Scientist: Two sequences to start from. The target is a HIT domain-containing protein from the ciliate Stentor coeruleus, possibly one domain of a longer chain: MSESNSPHIPKDGEDSIFDKIVKREIPSTVVYEDDLVMAFRDIAPKAPVHILLIPKNRDGLTRMSVAEEKHKAIFGHMLWASSEIARREGLAEGWRLVINDGPNGGQVVYHLHMHILGGEKLGDFNKL
The binder is a nanobody, numbered sequentially along the chain: QVQLQESGGGLVQAGGSLRLSCAKSGRTEKIDAMGWFRQAPGKEREFVAAINDKGDLTNYADSVKGRFTILRDKGMNTAYLQMNSLEPEDTAVYYCAAYQINMYTDYLKIFWGQGTQVTVSS

Folding the sequences together gives this model.
Amino acid sequence: MSESNSPHIPKDGEDSIFDKIVKREIPSTVVYEDDLVMAFRDIAPKAPVHILLIPKNRDGLTRMSVAEEKHKAIFGHMLWASSEIARREGLAEGWRLVINDGPNGGQVVYHLHMHILGGEKLGDFNKL
Amino acid sequence: QVQLQESGGGLVQAGGSLRLSCAKSGRTEKIDAMGWFRQAPGKEREFVAAINDKGDLTNYADSVKGRFTILRDKGMNTAYLQMNSLEPEDTAVYYCAAYQINMYTDYLKIFWGQGTQVTVSS
Repeated sequence: MSESNSPHIPKDGEDSIFDKIVKREIPSTVVYEDDLVMAFRDIAPKAPVHILLIPKNRDGLTRMSVAEEKHKAIFGHMLWASSEIARREGLAEGWRLVINDGPNGGQVVYHLHMHILGGEKLGDFNKL
Repeated sequence: QVQLQESGGGLVQAGGSLRLSCAKSGRTEKIDAMGWFRQAPGKEREFVAAINDKGDLTNYADSVKGRFTILRDKGMNTAYLQMNSLEPEDTAVYYCAAYQINMYTDYLKIFWGQGTQVTVSS
């Protein structure tokens, strides 16, 4: 009964769904890419701008809670990249950066990713 | 359930053209993208092309860029792969793929067709 819908946590060397997107095997609208990160539009957006930002090398980062000191540099780069992406997307009136961690955070794909949401007045946190 | 039926495969001379079709059925499930993969004998399945639901985003493998075009008939739930300037190395079983992405749960599921053989003679 409970064995069918558990999130899959990829092992070292195993592709996550987002690794397949980095390989371009799953269609995506890439809006930013450099040596370290890739950002692509969410196919089912929750806001007029809904972008997913990921490290291209997962480096064990299945979720934020497993971060180690060695990951400080990639996190810093991702925060900078989110700001640059938001600027390119015209989000001068504001935007939200979200990291879902684990089941209670609503994480399903265990490849670290940041949601960039904007293009409208976003809802209040107290709604759920 | 999503069901995929490929058609249009066959034998063609090098330099020729062929159009593959993939009909989607299973009216209760939303599909966010459709694509094509291929597998030659003794090789791993490889990506060929994909198109999103709106039809305004396409991806192609480098080996087919400029020769293959993916198209989608929005009203008919059908994806097409127009293959021009075919080469013997394009010989493979071609598989249709349909992508379901549930952003409520951050989920990706890929449905596969049974495949259609394309053979390019020299």
Where on the target are we looking?

Colleague: At a surface made of the loop near the N-terminus, the helix that follows it, the loop from Glu25 to Thr29, and nearby Ile43, Val108 and Val109. Keep in mind that every structure and every outcome here is computed: these are predicted shifts in binding, and nobody has measured them.

Scientist: The first variant combines T105R and D106N, neighbors in CDR3. The starting design has no well-defined predicted pose, so I can't say what Thr105 or Asp106 touched. What is predicted to happen to binding in the T105R and D106N variant?

Colleague: It likely goes up, so both substitutions are carried forward. In the new model, Asn106 sits against the target's Val108 and Val109, while Arg105 only grazes Val108. Removing a negative charge beside two nonpolar valines may help, but the two changes came together and can't be credited separately.

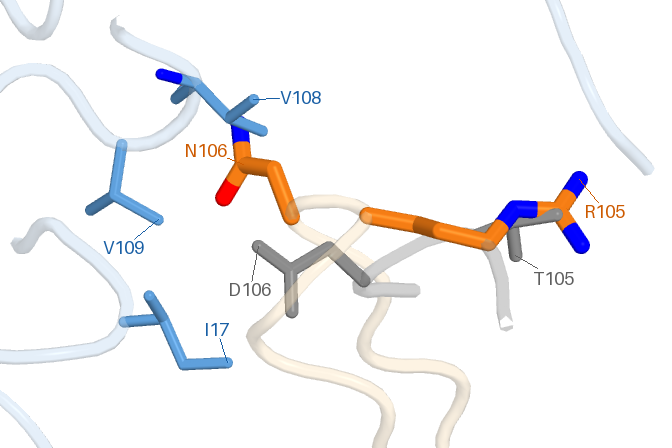
T105R and D106N near the target's Ile17, Val108 and Val109, with the old side chains in gray (the old binder laid onto the new pose), the new ones in orange and the target in blue. Each close-up shows one of several predicted models, with close polar atoms joined by dashes; the text follows the consensus of the predictions, so the two can differ.

Scientist: Next, N52I and L57D in CDR2 with Y104L in CDR3. In the incumbent, Asn52 just reaches the target's Pro27, Leu57 rests on Ser28 and Thr29, and Tyr104 lies against Lys46. Does this variant retain less predicted affinity than the incumbent?

Colleague: No, it is predicted to hold much more, and it becomes the incumbent. Ile52 now packs against Pro27 and Ser28, Asp57 hydrogen-bonds to Thr29, and Leu104 stays on Lys46. Elsewhere, Tyr99 gains Pro27 and Ile101 gains Ile43, while Ala33, Phe47 and Met103 each lose a contact. A plausible reading is that a nonpolar residue suits Pro27 and a polar one suits Thr29, though the three changes aren't separated.

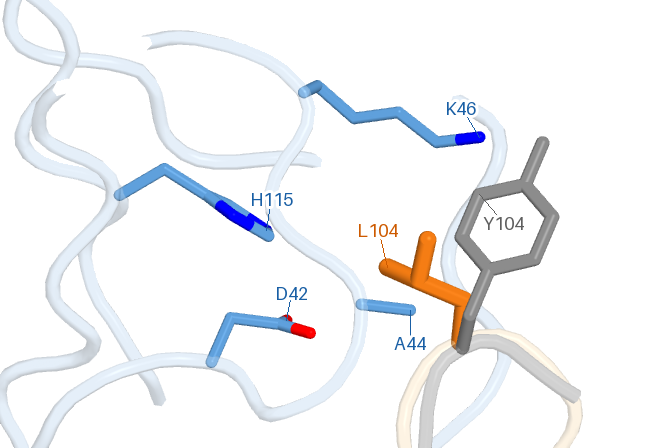
Y104L beside the target's Asp42, Ala44, Lys46 and His115.

Scientist: With those in place, A33W changes CDR1. Ala33 makes only slight contact with Pro27. I'd like to know, if possible, whether the A33W variant should be considered a predicted downgrade from the incumbent.

Colleague: No, a predicted upgrade, and Trp33 is kept. It covers Pro27 and Ser28, probably because a large aromatic side chain offers proline far more surface than a methyl group does. The whole pose shifts too: Ile52 trades Pro27 for Ile43, and Ile101 and Met103 both reach Ile17 on the helix. Two framework residues, Phe37 and Phe47, lose contacts.

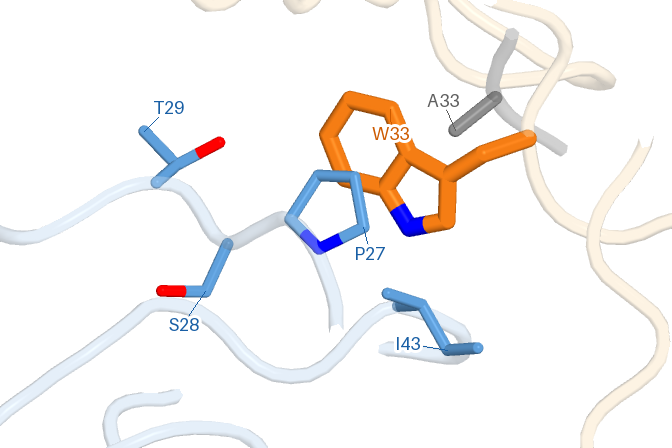
A33W beside the target's Pro27, Ser28, Thr29 and Ile43.

Scientist: Now Y99L in CDR3. Tyr99 packs against Pro27. What is predicted to happen to binding in the Y99L variant?

Colleague: It likely goes down, and by a lot, so Tyr99 stays. The model no longer settles on a clear pose, which leaves no contacts to read for Leu99. Leucine is nonpolar but lacks tyrosine's aromatic ring and hydroxyl, so greasiness alone seems not to be enough here.

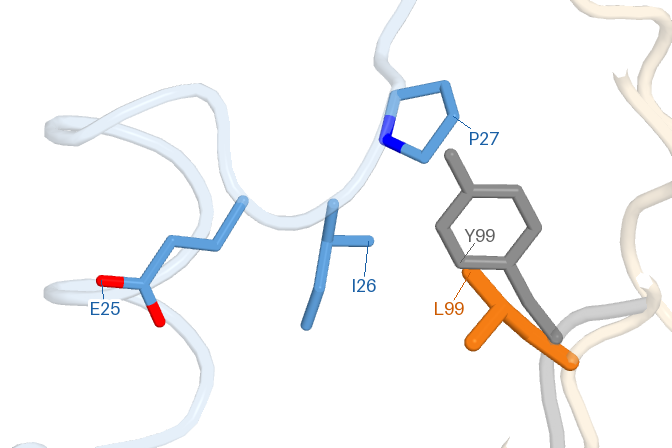
Y99L, laid onto the earlier design's pose, near the target's Glu25, Ile26 and Pro27.

Scientist: The next variant pairs Y99L with R105Q. In the current pose, Arg105 has a salt bridge with the target's Glu3 and a hydrogen bond to the backbone of Ser4; Tyr99 is on Pro27 as before. Does the Y99L and R105Q variant retain less predicted affinity than the incumbent?

Colleague: Yes, it is predicted to retain far less, again without a clear pose. Glutamine is uncharged and can't replace the salt bridge. But Y99L alone already has a large predicted cost, so this variant says little about R105Q.

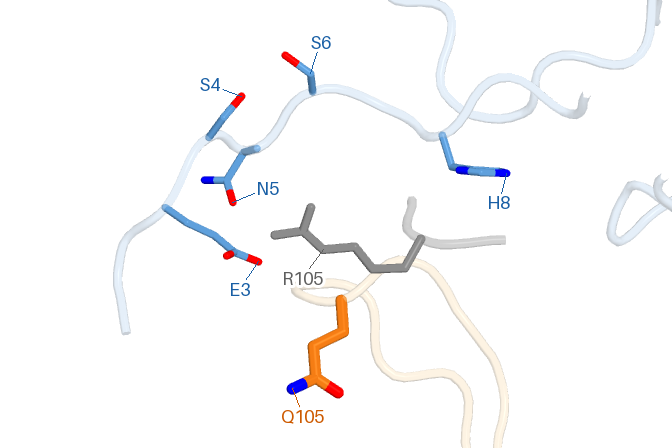
R105Q, laid onto the earlier design's pose, near the target's Glu3, Ser4, Asn5, Ser6 and His8.

Scientist: Then Y99G with L104G. Besides Tyr99 on Pro27, this alters Leu104, which packs against Asn5, Ser6, Pro7 and Val108 and pairs backbone to backbone with His8. Should this variant be considered a predicted downgrade, if we can tell?

Colleague: Yes, a large predicted downgrade. Gly99 holds no lasting contact and Gly104 only brushes Val108. The pose moves: Leu108 gains Ile17, but Trp33, Ile52 and Ile101 each lose a partner. Glycine has no side chain to fill either spot, which probably matters, though the share of each change is unknown.

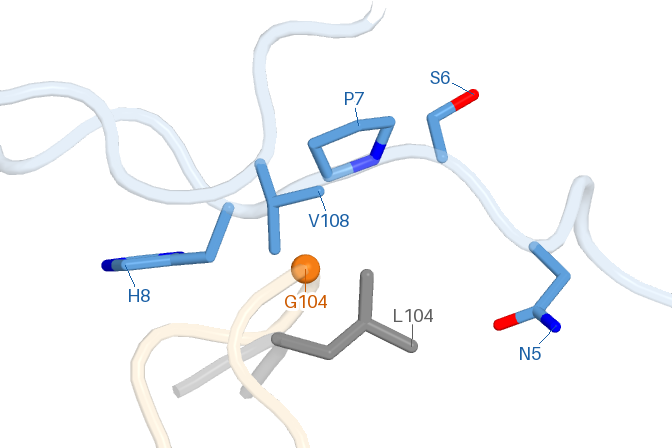
L104G near the target's Asn5, Ser6, Pro7, His8 and Val108.

Scientist: K54R is in CDR2, where Lys54 has no stable contact with the target. What is predicted to happen to binding in the K54R variant?

Colleague: It likely stays about where it was, and the incumbent is unchanged. Arg54 finds no stable contact either. Swapping one positive charge for another away from the contacts would be expected to matter little.

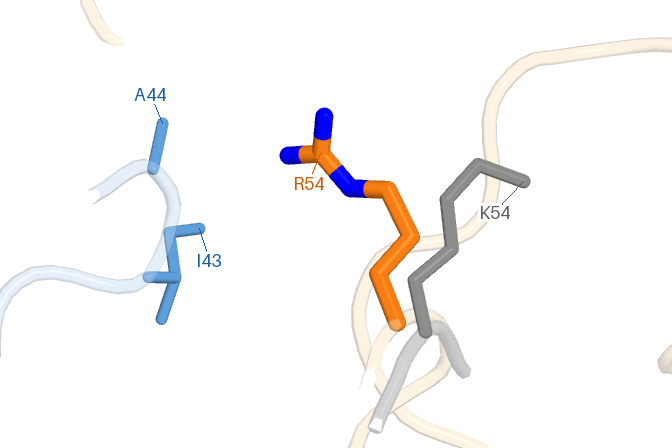
K54R near the target's Ile43 and Ala44.

Scientist: M103L, in CDR3, replaces a methionine that packs against Ile17 and Val109. Does the M103L variant retain less predicted affinity than the incumbent?

Colleague: Yes, it is predicted to retain less, so Met103 stays. Leu103 touches the same two residues, and the contacts don't explain the drop.

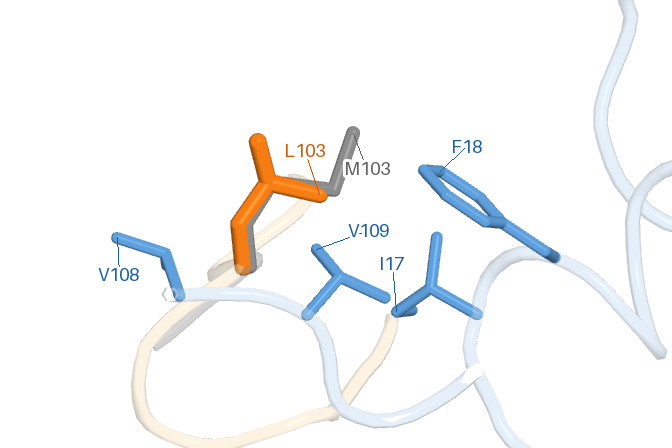
M103L beside the target's Ile17, Phe18, Val108 and Val109.

Scientist: I101L and L108M come together. Ile101 packs against Ile17 and Ile26, and Leu108 against Lys20 and Ile26. Is this variant a predicted downgrade from the incumbent, as far as one can say?

Colleague: Yes, a downgrade by prediction. Leu101 keeps Ile26 but loses Ile17, while Met108 keeps both of its partners. Trp33 even gains a hydrogen bond to the backbone of Pro27, which evidently doesn't compensate. The lost Ile17 contact may be part of the cost, but the pair isn't separated.

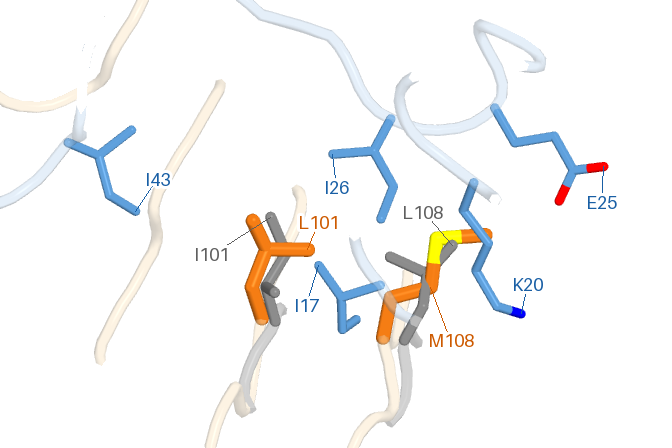
I101L and L108M near the target's Ile17, Lys20, Glu25, Ile26 and Ile43.

Scientist: Next, A50G in CDR2 with L108Y. Ala50 packs against Pro27, and Leu108 sits on Lys20 and Ile26. What is predicted to happen to binding in the A50G and L108Y variant?

Colleague: It likely goes down sharply, and no clear pose remains. Tyrosine is bulkier and more polar than leucine, and may fit poorly beside Ile26. Losing alanine's methyl group at position 50 could also contribute.

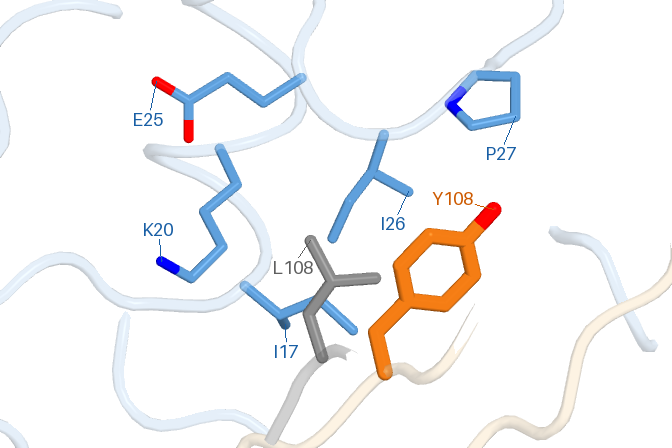
L108Y near the target's Ile17, Lys20, Glu25, Ile26 and Pro27.

Scientist: N59S and L108A are next. Asn59, in CDR2, hydrogen-bonds to the backbone of Ser28; Leu108 is on Lys20 and Ile26. Does this variant retain less predicted affinity than the incumbent?

Colleague: Yes, it is expected to retain less. Ser59 keeps the hydrogen bond to Ser28, but Ala108 reaches only Ile26, and Asp57 loses its hydrogen bond to Thr29. The smaller side chain at 108 is a likely contributor, though N59S can't be cleared.

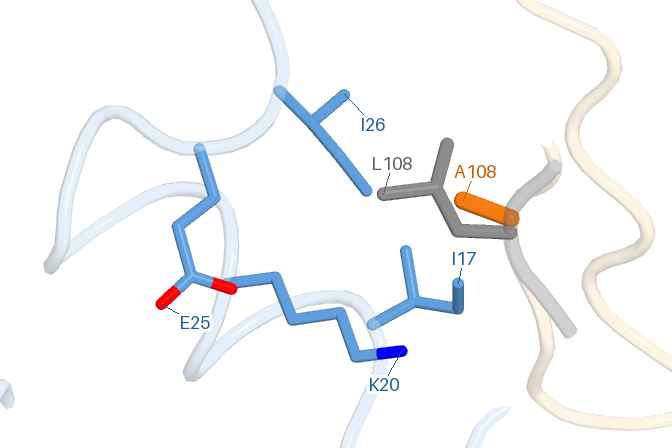
L108A near the target's Ile17, Lys20, Glu25 and Ile26.

Scientist: Y99V with R105N touches the Pro27 contact and the Glu3 salt bridge together. Should we consider it a predicted downgrade, if that can be judged?

Colleague: Yes, a large one in the predictions, with no clear pose. Valine lacks the aromatic ring and asparagine lacks the charge, so either loss could be responsible.

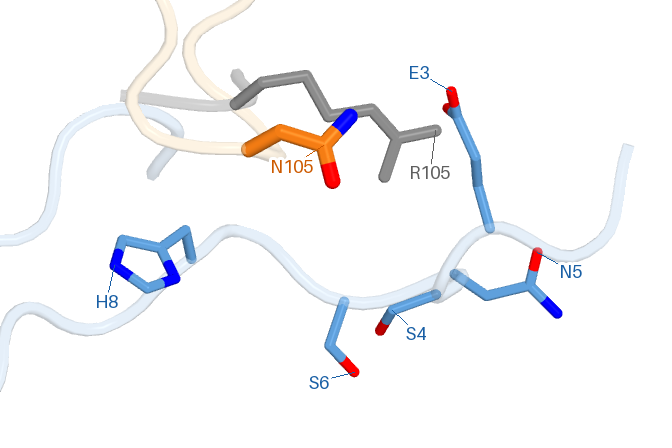
R105N near the target's Glu3, Ser4, Asn5, Ser6 and His8.

Scientist: R105S changes that arginine alone, with Tyr99 intact. Arg105 still has Glu3 and the backbone of Ser4. What is predicted to happen to binding in the R105S variant?

Colleague: It likely goes down a great deal. Ser105 just grazes His8, and the contacts with Glu3 and Ser4 are gone. Serine is short and uncharged, so it can't form the salt bridge. Here the predicted loss belongs to position 105 itself.

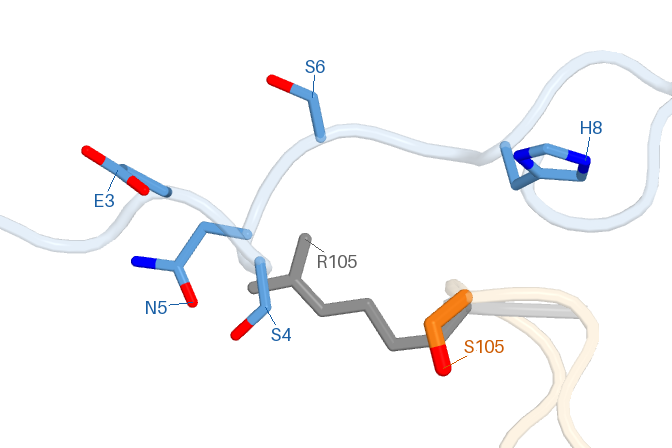
R105S near the target's Glu3, Ser4, Asn5, Ser6 and His8.

Scientist: Now K54R, M103L and L108V in one variant. Lys54 is free of the target, Met103 is on Ile17 and Val109, and Leu108 is on Lys20 and Ile26. Does it retain less predicted affinity than the incumbent?

Colleague: Yes, it is predicted to retain less. Arg54 remains free and Leu103 keeps both partners, but Val108 holds only Ile26, and Arg105 loses its hydrogen bond to Ser4. Since M103L alone is already predicted to cost binding, the effect of the shorter valine stays uncertain.

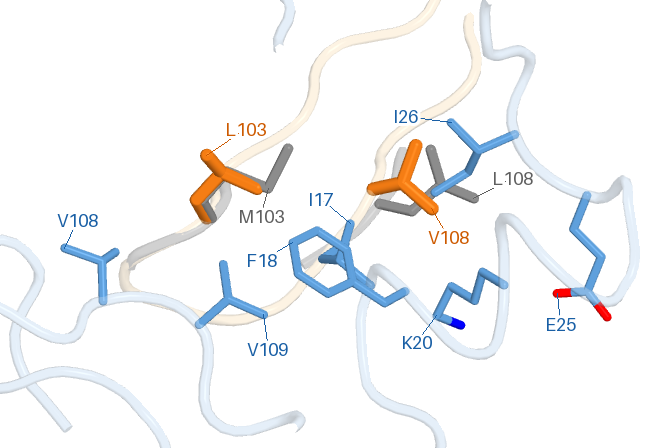
M103L and L108V near the target's Ile17, Phe18, Lys20, Glu25, Ile26, Val108 and Val109.

Scientist: D32Y in CDR1 joins Y99F. Asp32 barely meets Ile43, and Tyr99 packs against Pro27. Is this variant a predicted downgrade from the incumbent, if we can say?

Colleague: Yes, a large downgrade in the predictions, with no clear pose to examine. Phenylalanine keeps the ring and loses only the hydroxyl, while D32Y swaps a small charged residue for a bulky aromatic one. This variant can't tell us which matters more.

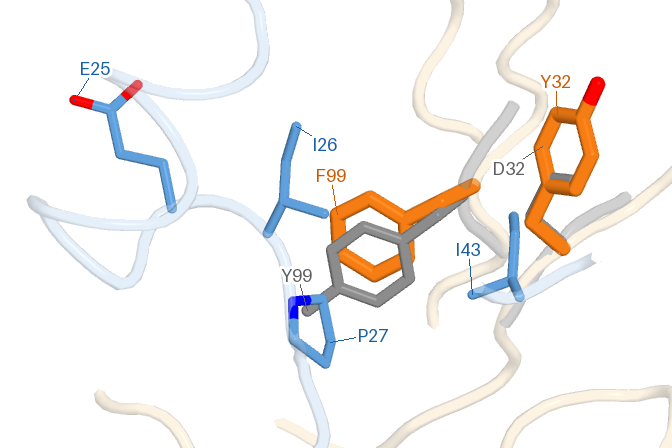
D32Y and Y99F, laid onto the earlier design's pose, near the target's Glu25, Ile26, Pro27 and Ile43.

Scientist: M103L returns, this time with Y107S. Met103 packs against Ile17 and Val109, and Tyr107 makes slight contact with Ile17. What is predicted to happen to binding in the M103L and Y107S variant?

Colleague: It likely goes up, and both substitutions join the incumbent. Leu103 keeps its two partners and Ser107 still only skims Ile17. Trp33 gains a hydrogen bond to the backbone of Pro27, while Leu104 lets go of Val108. M103L alone is predicted to hurt, so the gain seems to depend on Ser107 being there, but the contacts don't show how.

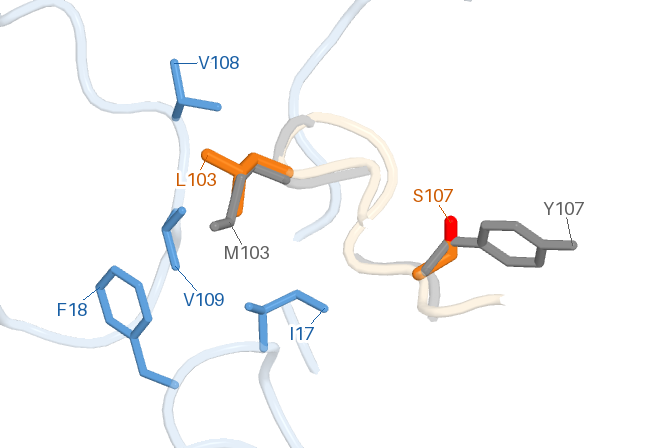
M103L and Y107S near the target's Ile17, Phe18, Val108 and Val109.

Scientist: On that new incumbent, Y99F is tried by itself. Tyr99 is still on Pro27. Does the Y99F variant retain less predicted affinity than the incumbent?

Colleague: Yes, it is predicted to retain less. Phe99 still packs against Pro27, so the ring contact survives. The hydroxyl is all that was removed, which suggests it contributes, although no hydrogen bond from it appears among the contacts.

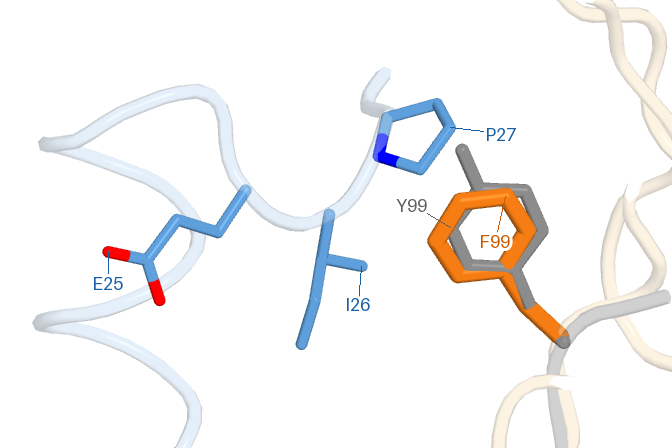
Y99F near the target's Glu25, Ile26 and Pro27.

Scientist: So which design stands as the overall best?

Colleague: The M103L and Y107S variant, which also carries A33W, N52I, L57D, Y104L, T105R and D106N. It is predicted to bind far better than the start, with a well-defined pose: QVQLQESGGGLVQAGGSLRLSCAKSGRTEKIDWMGWFRQAPGKEREFVAAIIDKGDDTNYADSVKGRFTILRDKGMNTAYLQMNSLEPEDTAVYYCAAYQINLLRNSLKIFWGQGTQVTVSS

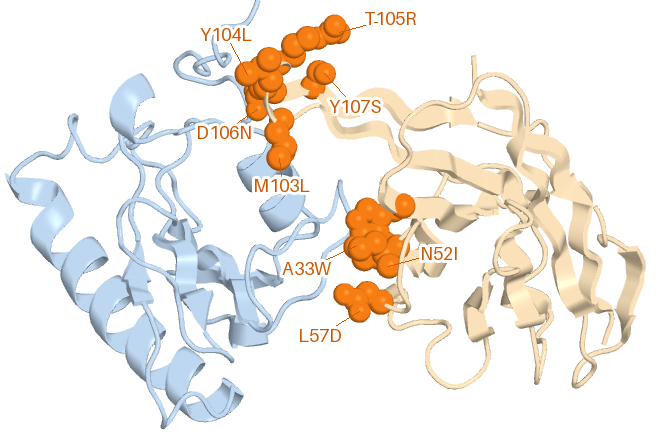
The whole final complex, with the target in pale blue, the binder in pale orange and the side chains that differ from the start as orange spheres.

Scientist: What does this target want from a binder?

Colleague: Around Pro27, the predictions favor aromatic residues: Trp33, and above all Tyr99. Leucine at 99 is predicted to cost a lot by itself, and phenylalanine a more modest amount; valine and glycine also fail, but only alongside other changes. Next to that patch, polar side chains suit Ser28 and Thr29, as with Asn59 and Asp57.

Toward the helix, they favor medium-sized nonpolar side chains: Ile101 on Ile17 and Ile26, Leu103 on Ile17 and Val109, and Leu108 on Lys20 and Ile26. Methionine, tyrosine, alanine and valine at 108 all sit in losing variants, though never alone. Leucine at 103 is favored only together with Ser107.

Along the N-terminal loop, Leu104 covers Asn5, Ser6 and Pro7, and Asn106 hydrogen-bonds to the backbone of Asp15 and Ile17. Arginine looks important at 105, since serine alone is predicted to be very costly; still, its Glu3 contact isn't among those listed for the final model, so that explanation is tentative. Position 54 looks free to vary between lysine and arginine.

What the predictions advise against is losing the ring at 99, losing the charge at 105, or judging a CDR3 change without regard to its neighbors.